# Editing a nanobody against a Microbacterium DF family (seleno)protein

The target is a DF family (seleno)protein from Microbacterium: MNIELLHIAGCPSWVEAGRRVSEALREAGHDGAVLRYRLIQTEEDAAAVQFAGSPTITLNGNDLFPGSDRSDDLACRVYNTPAGLAGMPTVEQIREAITAYVD

The starting nanobody, numbered sequentially along its chain: QVQLVESGGGSVQPGESLRLSCQASGRTFSNLEIAWYRQAPGKQRELVARITPGSFMAYGDSAWGRFTISRDNTRNTVYLQMTSLNVEDTAVYYCNGLDVLELARGEPEPYWGRGTQVTVSS

Computed backbone of the complex, before any changes:
């Protein structure tokens, strides 16, 4: 299981998003997983992966949130959460996405 | 209050290894998320690795595949094992601590060590 957090320098939420990923993995029973942070600097970097705005969380190279609220540019991503629009998904949203992916 | 003291820095040749230690004193090591950051001359401080109280590990690009973070709760210490060092790893390495209970309440106060120098030169 390869889990990566893709981010740009201009969007500050990536550290906290990484913490949420770690908690979601623990709650989903994947305690042995290791997170890699990947800095996206150019459009060429972004084109080589499934980058959809910062932060993007990928599982085995696939965006965990492949629907709406994507950004095609090197920009901050907006997520719909139960508390409104936010710069990162909630722990529960990440956990549910991981669980749905591995089913 | 928490104090963080780094050790293990030094001068090595390319390809060699070093192990850095971050020892915490004061209360509640078991609630600390510990991270290693580094800052090279003329560059911004960057995340190297992070380890949670539950031993979840995360790595930045500079560390991936070469460095390993670990923690020893009986010694209140977090380690960074660095292998395959190259000249671009020359930096001051800083230990950073955050109490995860304070973070959950939205009241985190970061603790920083004074840093330990790592120099890689041929």
């Amino acid at each position: 299981m390869n889990i990566e957090l893709l981010h740009i320098a201009g969007c500050p939420s990536w550290v906290e998003a990484g913490r949420r990923v770690s908690e979601a993995l623990r709650e989903a029973g994947h305690d042995g997983a290791v997170l890699r942070y990947r800095l996206i600097q150019t459009e060429e970097d972004a084109a080589a992966v499934q980058f959809a705005g910062s932060p993007t969380i990928t599982l085995n190279g696939n965006d965990l949130f492949p629907g709406s609220d994507r950004s095609d540019d090197l920009a901050c991503r907006v997520y719909n959460t139960p508390a409104g629009l936010a710069g990162m998904p909630t722990v529960e949203q990440i956990r549910e996405a991981i669980t749905a992916y591995v089913d | 209050q928490v104090q963080l003291v780094e050790s293990g820095g030094g001068s090595v040749q390319p390809g060699e290894s070093l192990r850095l230690s971050c020892q915490a004193s004061g209360r509640t090591f078991s609630n600390l998320e510990i991270a290693w950051y580094r800052q090279a001359p003329g560059k911004q401080r960057e995340l190297v690795a992070r380890i949670t109280p539950g031993s979840f590990m995360a790595y930045g690009d500079s560390a991936w595949g070469r460095f390993t973070i670990s923690r020893d709760n009986t010694r209140n210490t977090v380690y960074l094992q660095m292998t395959s060092l190259n000249v671009e790893d020359t930096a001051v390495y800083y230990c950073n601590g955050l109490d995860v209970l304070e973070l959950a309440r939205g009241e985190p106060e970061p603790y920083w060590g004074r840093g330990t120098q790592v120099t890689v030169s041929s």

All structures and outcomes here are model-based predictions, untested by experiment.

## 1. M57→K

M57→K appears, in the model, to improve binding. Either residue at this CDR2 position makes a backbone-to-backbone hydrogen bond with target L35, so the contacts do not explain the gain. The mutant replaces the starting sequence as the working design.

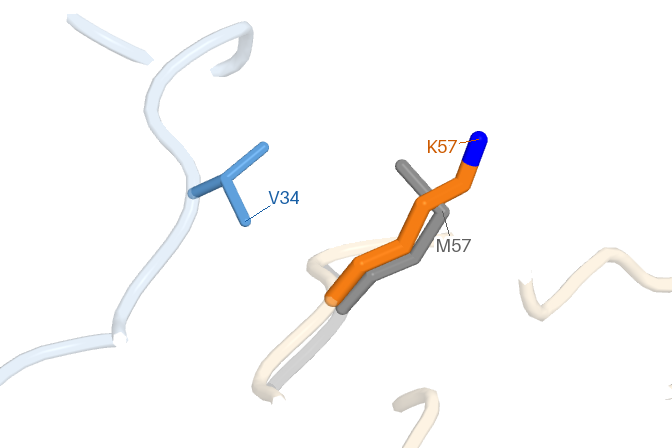
M57→K near target V34, with the old side chain gray, the new one orange and the target blue. Here and below, any dashes link polar atoms that lie close in one sampled model; only those that persist from model to model count as bonds in the text.

## 2. F56→I + A104→R

Variant F56→I + A104→R behaves as an improved binder in the prediction. In CDR2, I56 still packs against target S22 and L25, trading L35 for R26 and D31. In CDR3, A104 had no lasting contact, whereas arginine forms a salt bridge with target E23, despite the like charge of target R26 nearby. Either edit could be responsible, and both are kept.

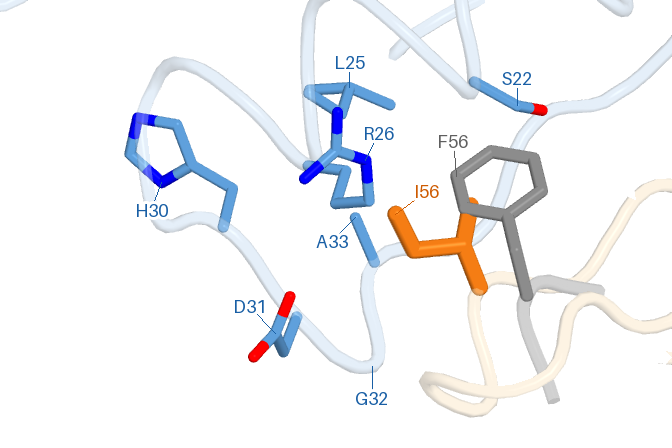
F56→I with target S22, L25, R26 and H30 through A33.

## 3. S55→G + R104→A

The S55→G + R104→A mutant shows reduced predicted binding. CDR2 position 55 only grazes a target loop, at G32 and A33 before and D31 after. Alanine at 104 gives up the salt bridge to target E23, a plausible cost, although glycine's flexibility could also matter. Neither edit stays.

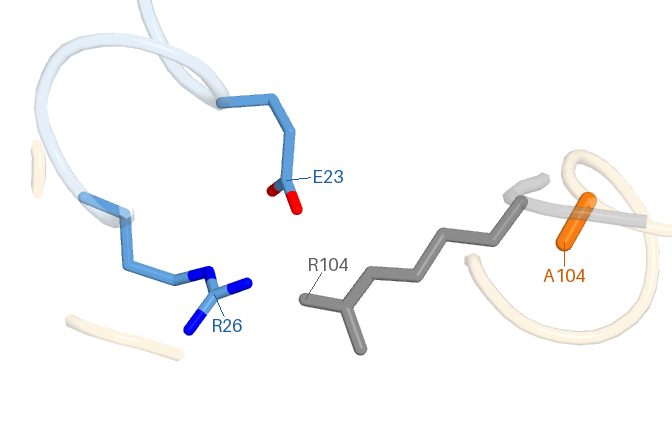
R104→A with target E23 and R26.

## 4. S55→T + L98→Y

Carrying S55→T + L98→Y, the binder is predicted to bind worse than the working design. Threonine skims the same target loop as serine. In CDR3, L98 only brushed target R19, while tyrosine packs against it and adds a hydrogen bond. Binder R50 also loses its like-charge proximity to R19. These changes look helpful and leave the decline unexplained. Both edits are dropped.

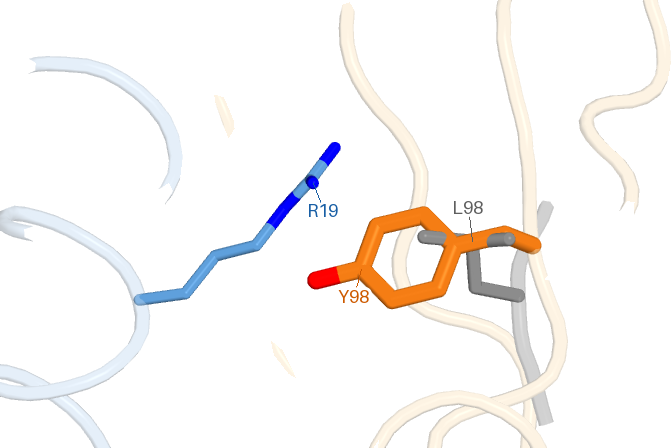
L98→Y with target R19.

## 5. E33→Y

Between the working design and the E33→Y mutant, the better predicted binder is the working design. Binder E33, in CDR1, forms a salt bridge with target R19. Neutral tyrosine cannot, and the nanobody docks differently, with Y33 against target V78. The charge pair may help fix the binding position, and glutamate stays.

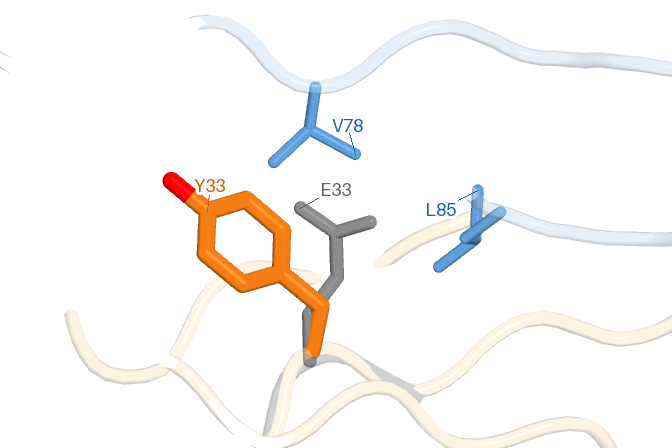
E33→Y with target V78 and L85, the old binder laid onto the new pose.

## 6. L103→K

L103→K appears to improve modelled binding. This CDR3 leucine made only glancing contact with target R19, whereas lysine forms a salt bridge with E16 on the same helix. Binder L98 now packs against R19 too. The gain probably comes from the new charge pair, perhaps helped by that packing, and K103 joins the working design.

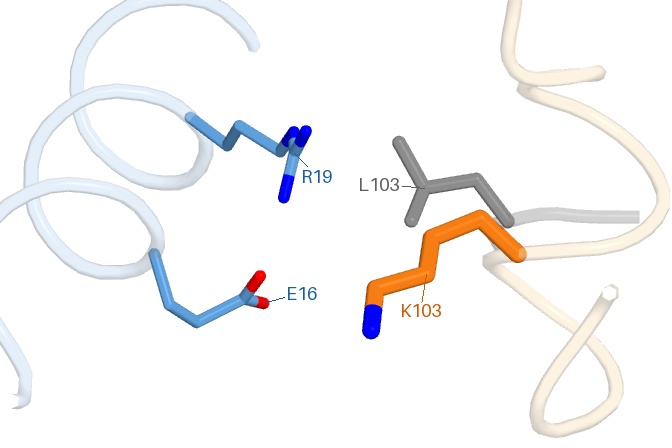
L103→K with target E16 and R19.

## 7. E107→N

Variant E107→N behaves as a weaker binder in the model. Neither side chain at this CDR3 position holds a contact with the target, though binder I56 loses its packing against target D31. The contacts offer no direct explanation, and E107 is retained.

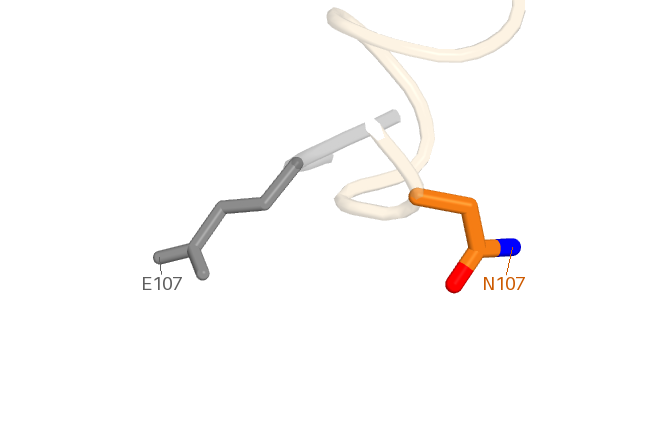
E107→N, with no target residue close enough to be drawn.

## 8. T52→S

The T52→S mutant shows lower predicted binding. Removing a methyl group in CDR2 ends a light contact with target S22. Binder I56 stops packing against target R26, and binder K57 loses a backbone hydrogen bond to target A33, although binder R50 is no longer close to the charge of target R19. The loop may sit a little differently, and the edit is set aside.

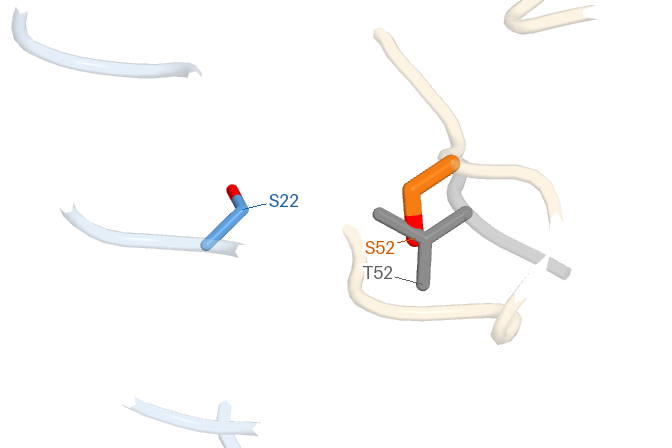
T52→S with target S22.

## 9. E33→D + T52→S

With E33→D + T52→S, the binder is expected to bind better than the working design. The shorter aspartate keeps both the salt bridge and the packing with target R19, and S52 brushes target S22 as threonine did. The I56 and K57 contacts lost in mutant 8 disappear again, but binder R104 is no longer close to the like charge of target R26.

Since T52→S alone was unfavorable, the gain presumably comes from aspartate or from the combination. Both edits are carried forward.

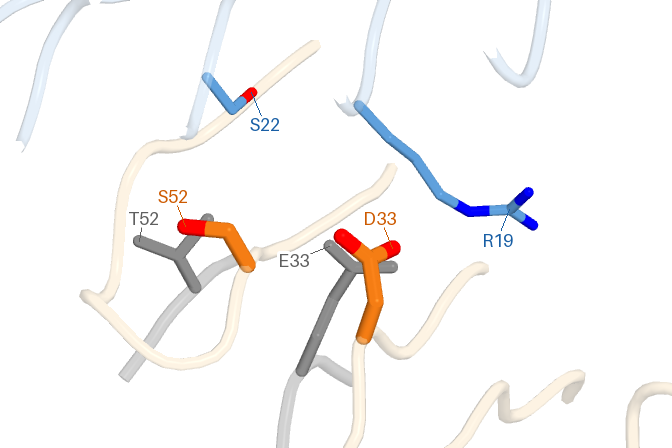
E33→D + T52→S with target R19 and S22.

## 10. R50→W + K57→M

Set against the R50→W + K57→M mutant, the working design is by far the better predicted binder. In CDR2, R50 packs against target R19 and hydrogen-bonds to S22, Y37 and the backbone of G18. Tryptophan packs against all four but keeps only the bond to Y37. M57 adds packing on target V34 and a backbone bond to target A33.

Elsewhere, binder framework residue D61 loses its salt bridge with target R36, and binder D33 its packing on R19. Lost polar contacts may be costly, but mutant 1 also favored lysine over methionine, so both edits may contribute. Neither is kept.

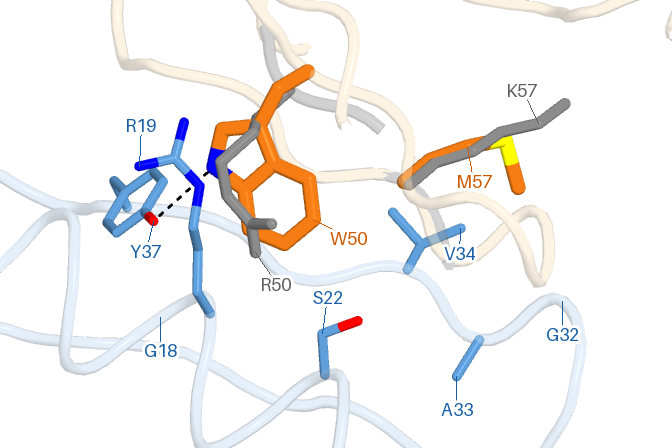
R50→W + K57→M with target G18, R19, S22, G32, A33, V34 and Y37.

## 11. L98→G

L98→G appears to impair predicted binding severely. Glycine has no side chain to pack against target R19, and binder D33 loses both its packing and its salt bridge there. Binder R50 also loses its bond to target G18. CDR3 makes new contacts, G106 with target R19 and E107 with target V15, but brings R105 near R19's positive charge. Leucine seems to support the network around R19, and it stays.

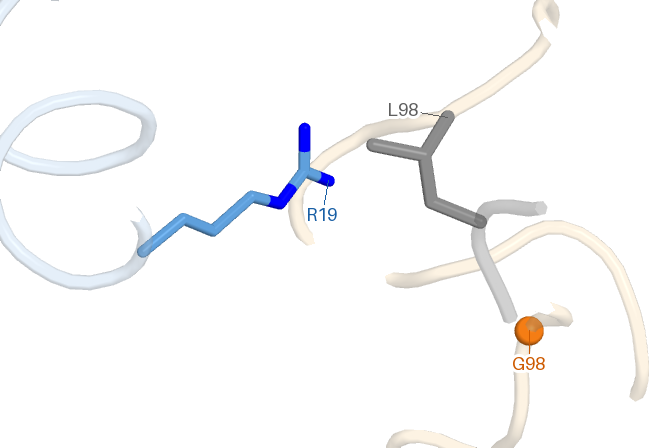
L98→G with target R19.

## 12. R50→M + L98→F

Variant R50→M + L98→F behaves as a badly compromised binder in the prediction. Methionine only grazes target V15, R19 and Y37, making none of arginine's hydrogen bonds. F98 packs against R19 as leucine did, while binder K103 comes near the like charge of target R20. The missing bonds fit the decline in mutant 10, but phenylalanine's bulk cannot be ruled out. Both edits are discarded.

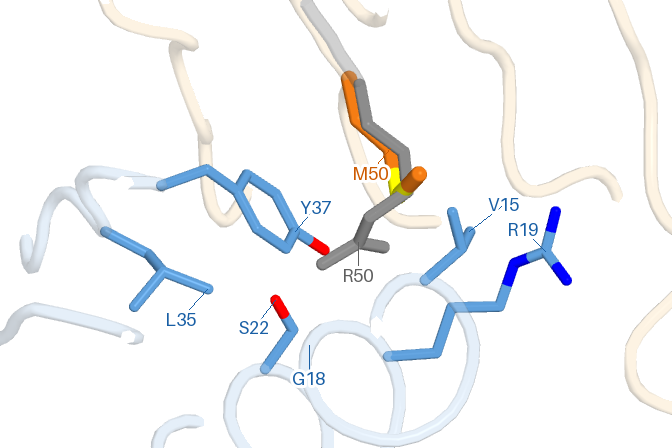
R50→M with target V15, G18, R19, S22, L35 and Y37.

## 13. K57→F

The K57→F mutant shows greatly reduced predicted binding. Phenylalanine keeps the backbone bond to target L35, adds one to target A33 and packs against target G32 and V34. Other CDR2 residues gain contacts too, though binder R104 is again near target R26. The contacts do not account for so large a loss. Since lysine also outperformed methionine, this position may prefer a charged side chain to a hydrophobic one. K57 stays.

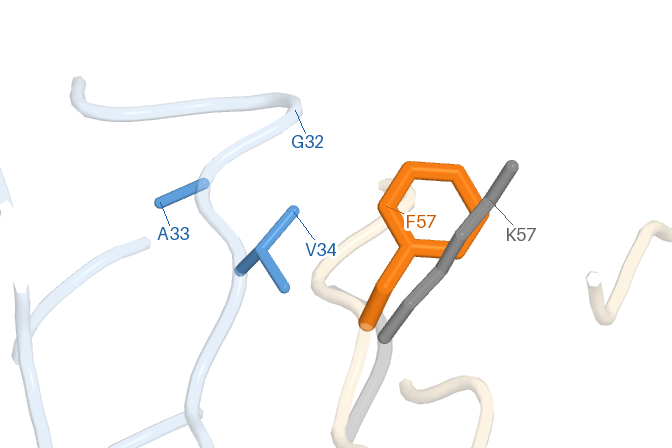
K57→F with target G32, A33 and V34.

## 14. S52→D + I56→L

Carrying S52→D + I56→L, the binder is predicted to bind much like the working design. D52 turns a light touch on target S22 into packing and forms a salt bridge with target R26. L56 keeps target S22 and L25 but exchanges D31 for A33. The edits may each be neutral or may offset one another, and the working design is unchanged.

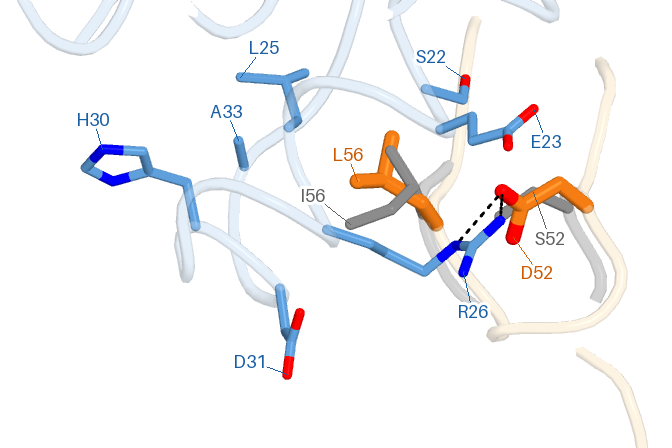
S52→D + I56→L with target S22, E23, L25, R26, H30, D31 and A33.

## 15. D33→Y

Of the working design and the D33→Y mutant, the model strongly prefers the working design. The salt bridge with target R19 is gone and, as in mutant 5, the nanobody docks differently. Y33 packs against target V78 and hydrogen-bonds to the backbone of target C76. Either lost charge or added bulk could be the cause, and aspartate stays.

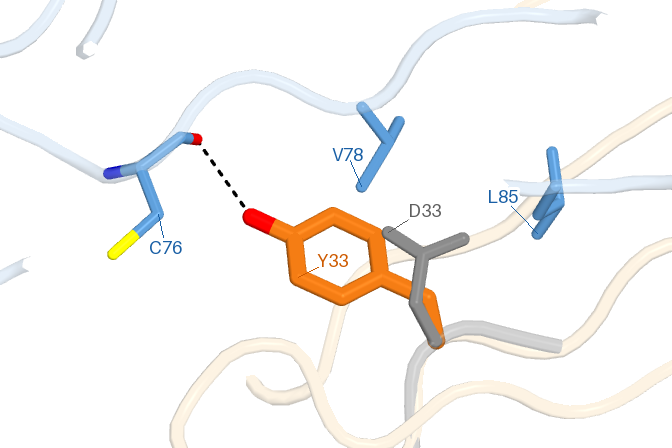
D33→Y with target C76, V78 and L85, the old binder laid onto the new pose.

## 16. D33→S

D33→S appears to weaken modelled binding sharply. The salt bridge with target R19 is lost and the pose changes again, leaving S33 only skimming target V78 and L85. Serine is small, so the missing negative charge explains the results at this position better than bulk does. The edit is not kept.

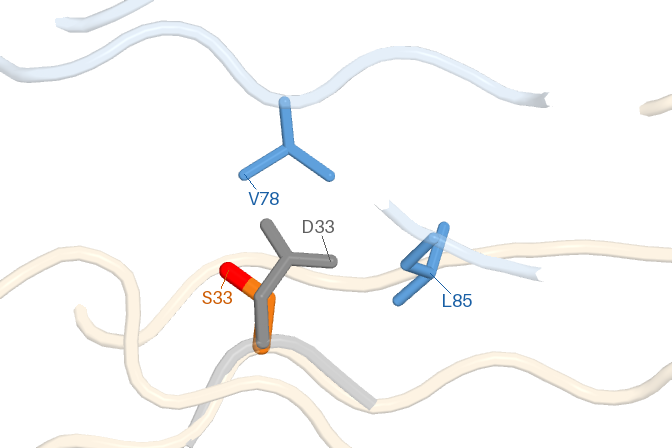
D33→S with target V78 and L85, the old binder laid onto the new pose.

## The final design and what the target favors

The best design is mutant 9, carrying E33→D + T52→S + F56→I + M57→K + L103→K + A104→R. It is predicted to bind far better than the starting nanobody, with a confidently modelled interface.

Its sequence is: QVQLVESGGGSVQPGESLRLSCQASGRTFSNLDIAWYRQAPGKQRELVARISPGSIKAYGDSAWGRFTISRDNTRNTVYLQMTSLNVEDTAVYYCNGLDVLEKRRGEPEPYWGRGTQVTVSS

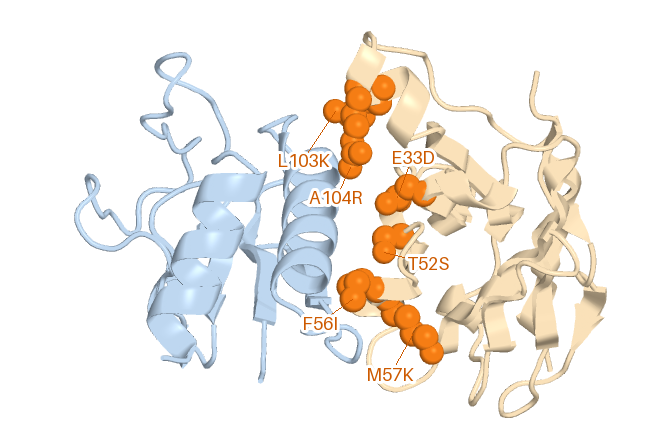
The final complex, target pale blue and binder pale orange, with side chains that differ from the start as orange spheres.

The predictions favor a binder organized around target R19, with an acid at binder position 33 to pair with it and leucine at 98 to pack against it. Arginine at 50 supplies hydrogen bonds to target G18, S22 and Y37. Positive side chains at binder 103 and 104 suit target E16 and E23, though the evidence for 104 comes from paired edits. An aliphatic residue at 56 fits against target S22 and L25.

Along the target's strand, binder K57 and Y59 make backbone bonds with L35 and Y37, while binder L47, A58 and W64 add packing and D61 pairs with target R36. Of these positions only 57 was varied, and lysine is favored there.

The predictions argue against neutral residues at binder 33, glycine at 98, hydrophobic residues at 57, asparagine at 107 and, less certainly, hydrophobic residues at 50 or aromatic ones at 98. Extra contacts alone are a poor guide, since several mutants gain them without any predicted benefit.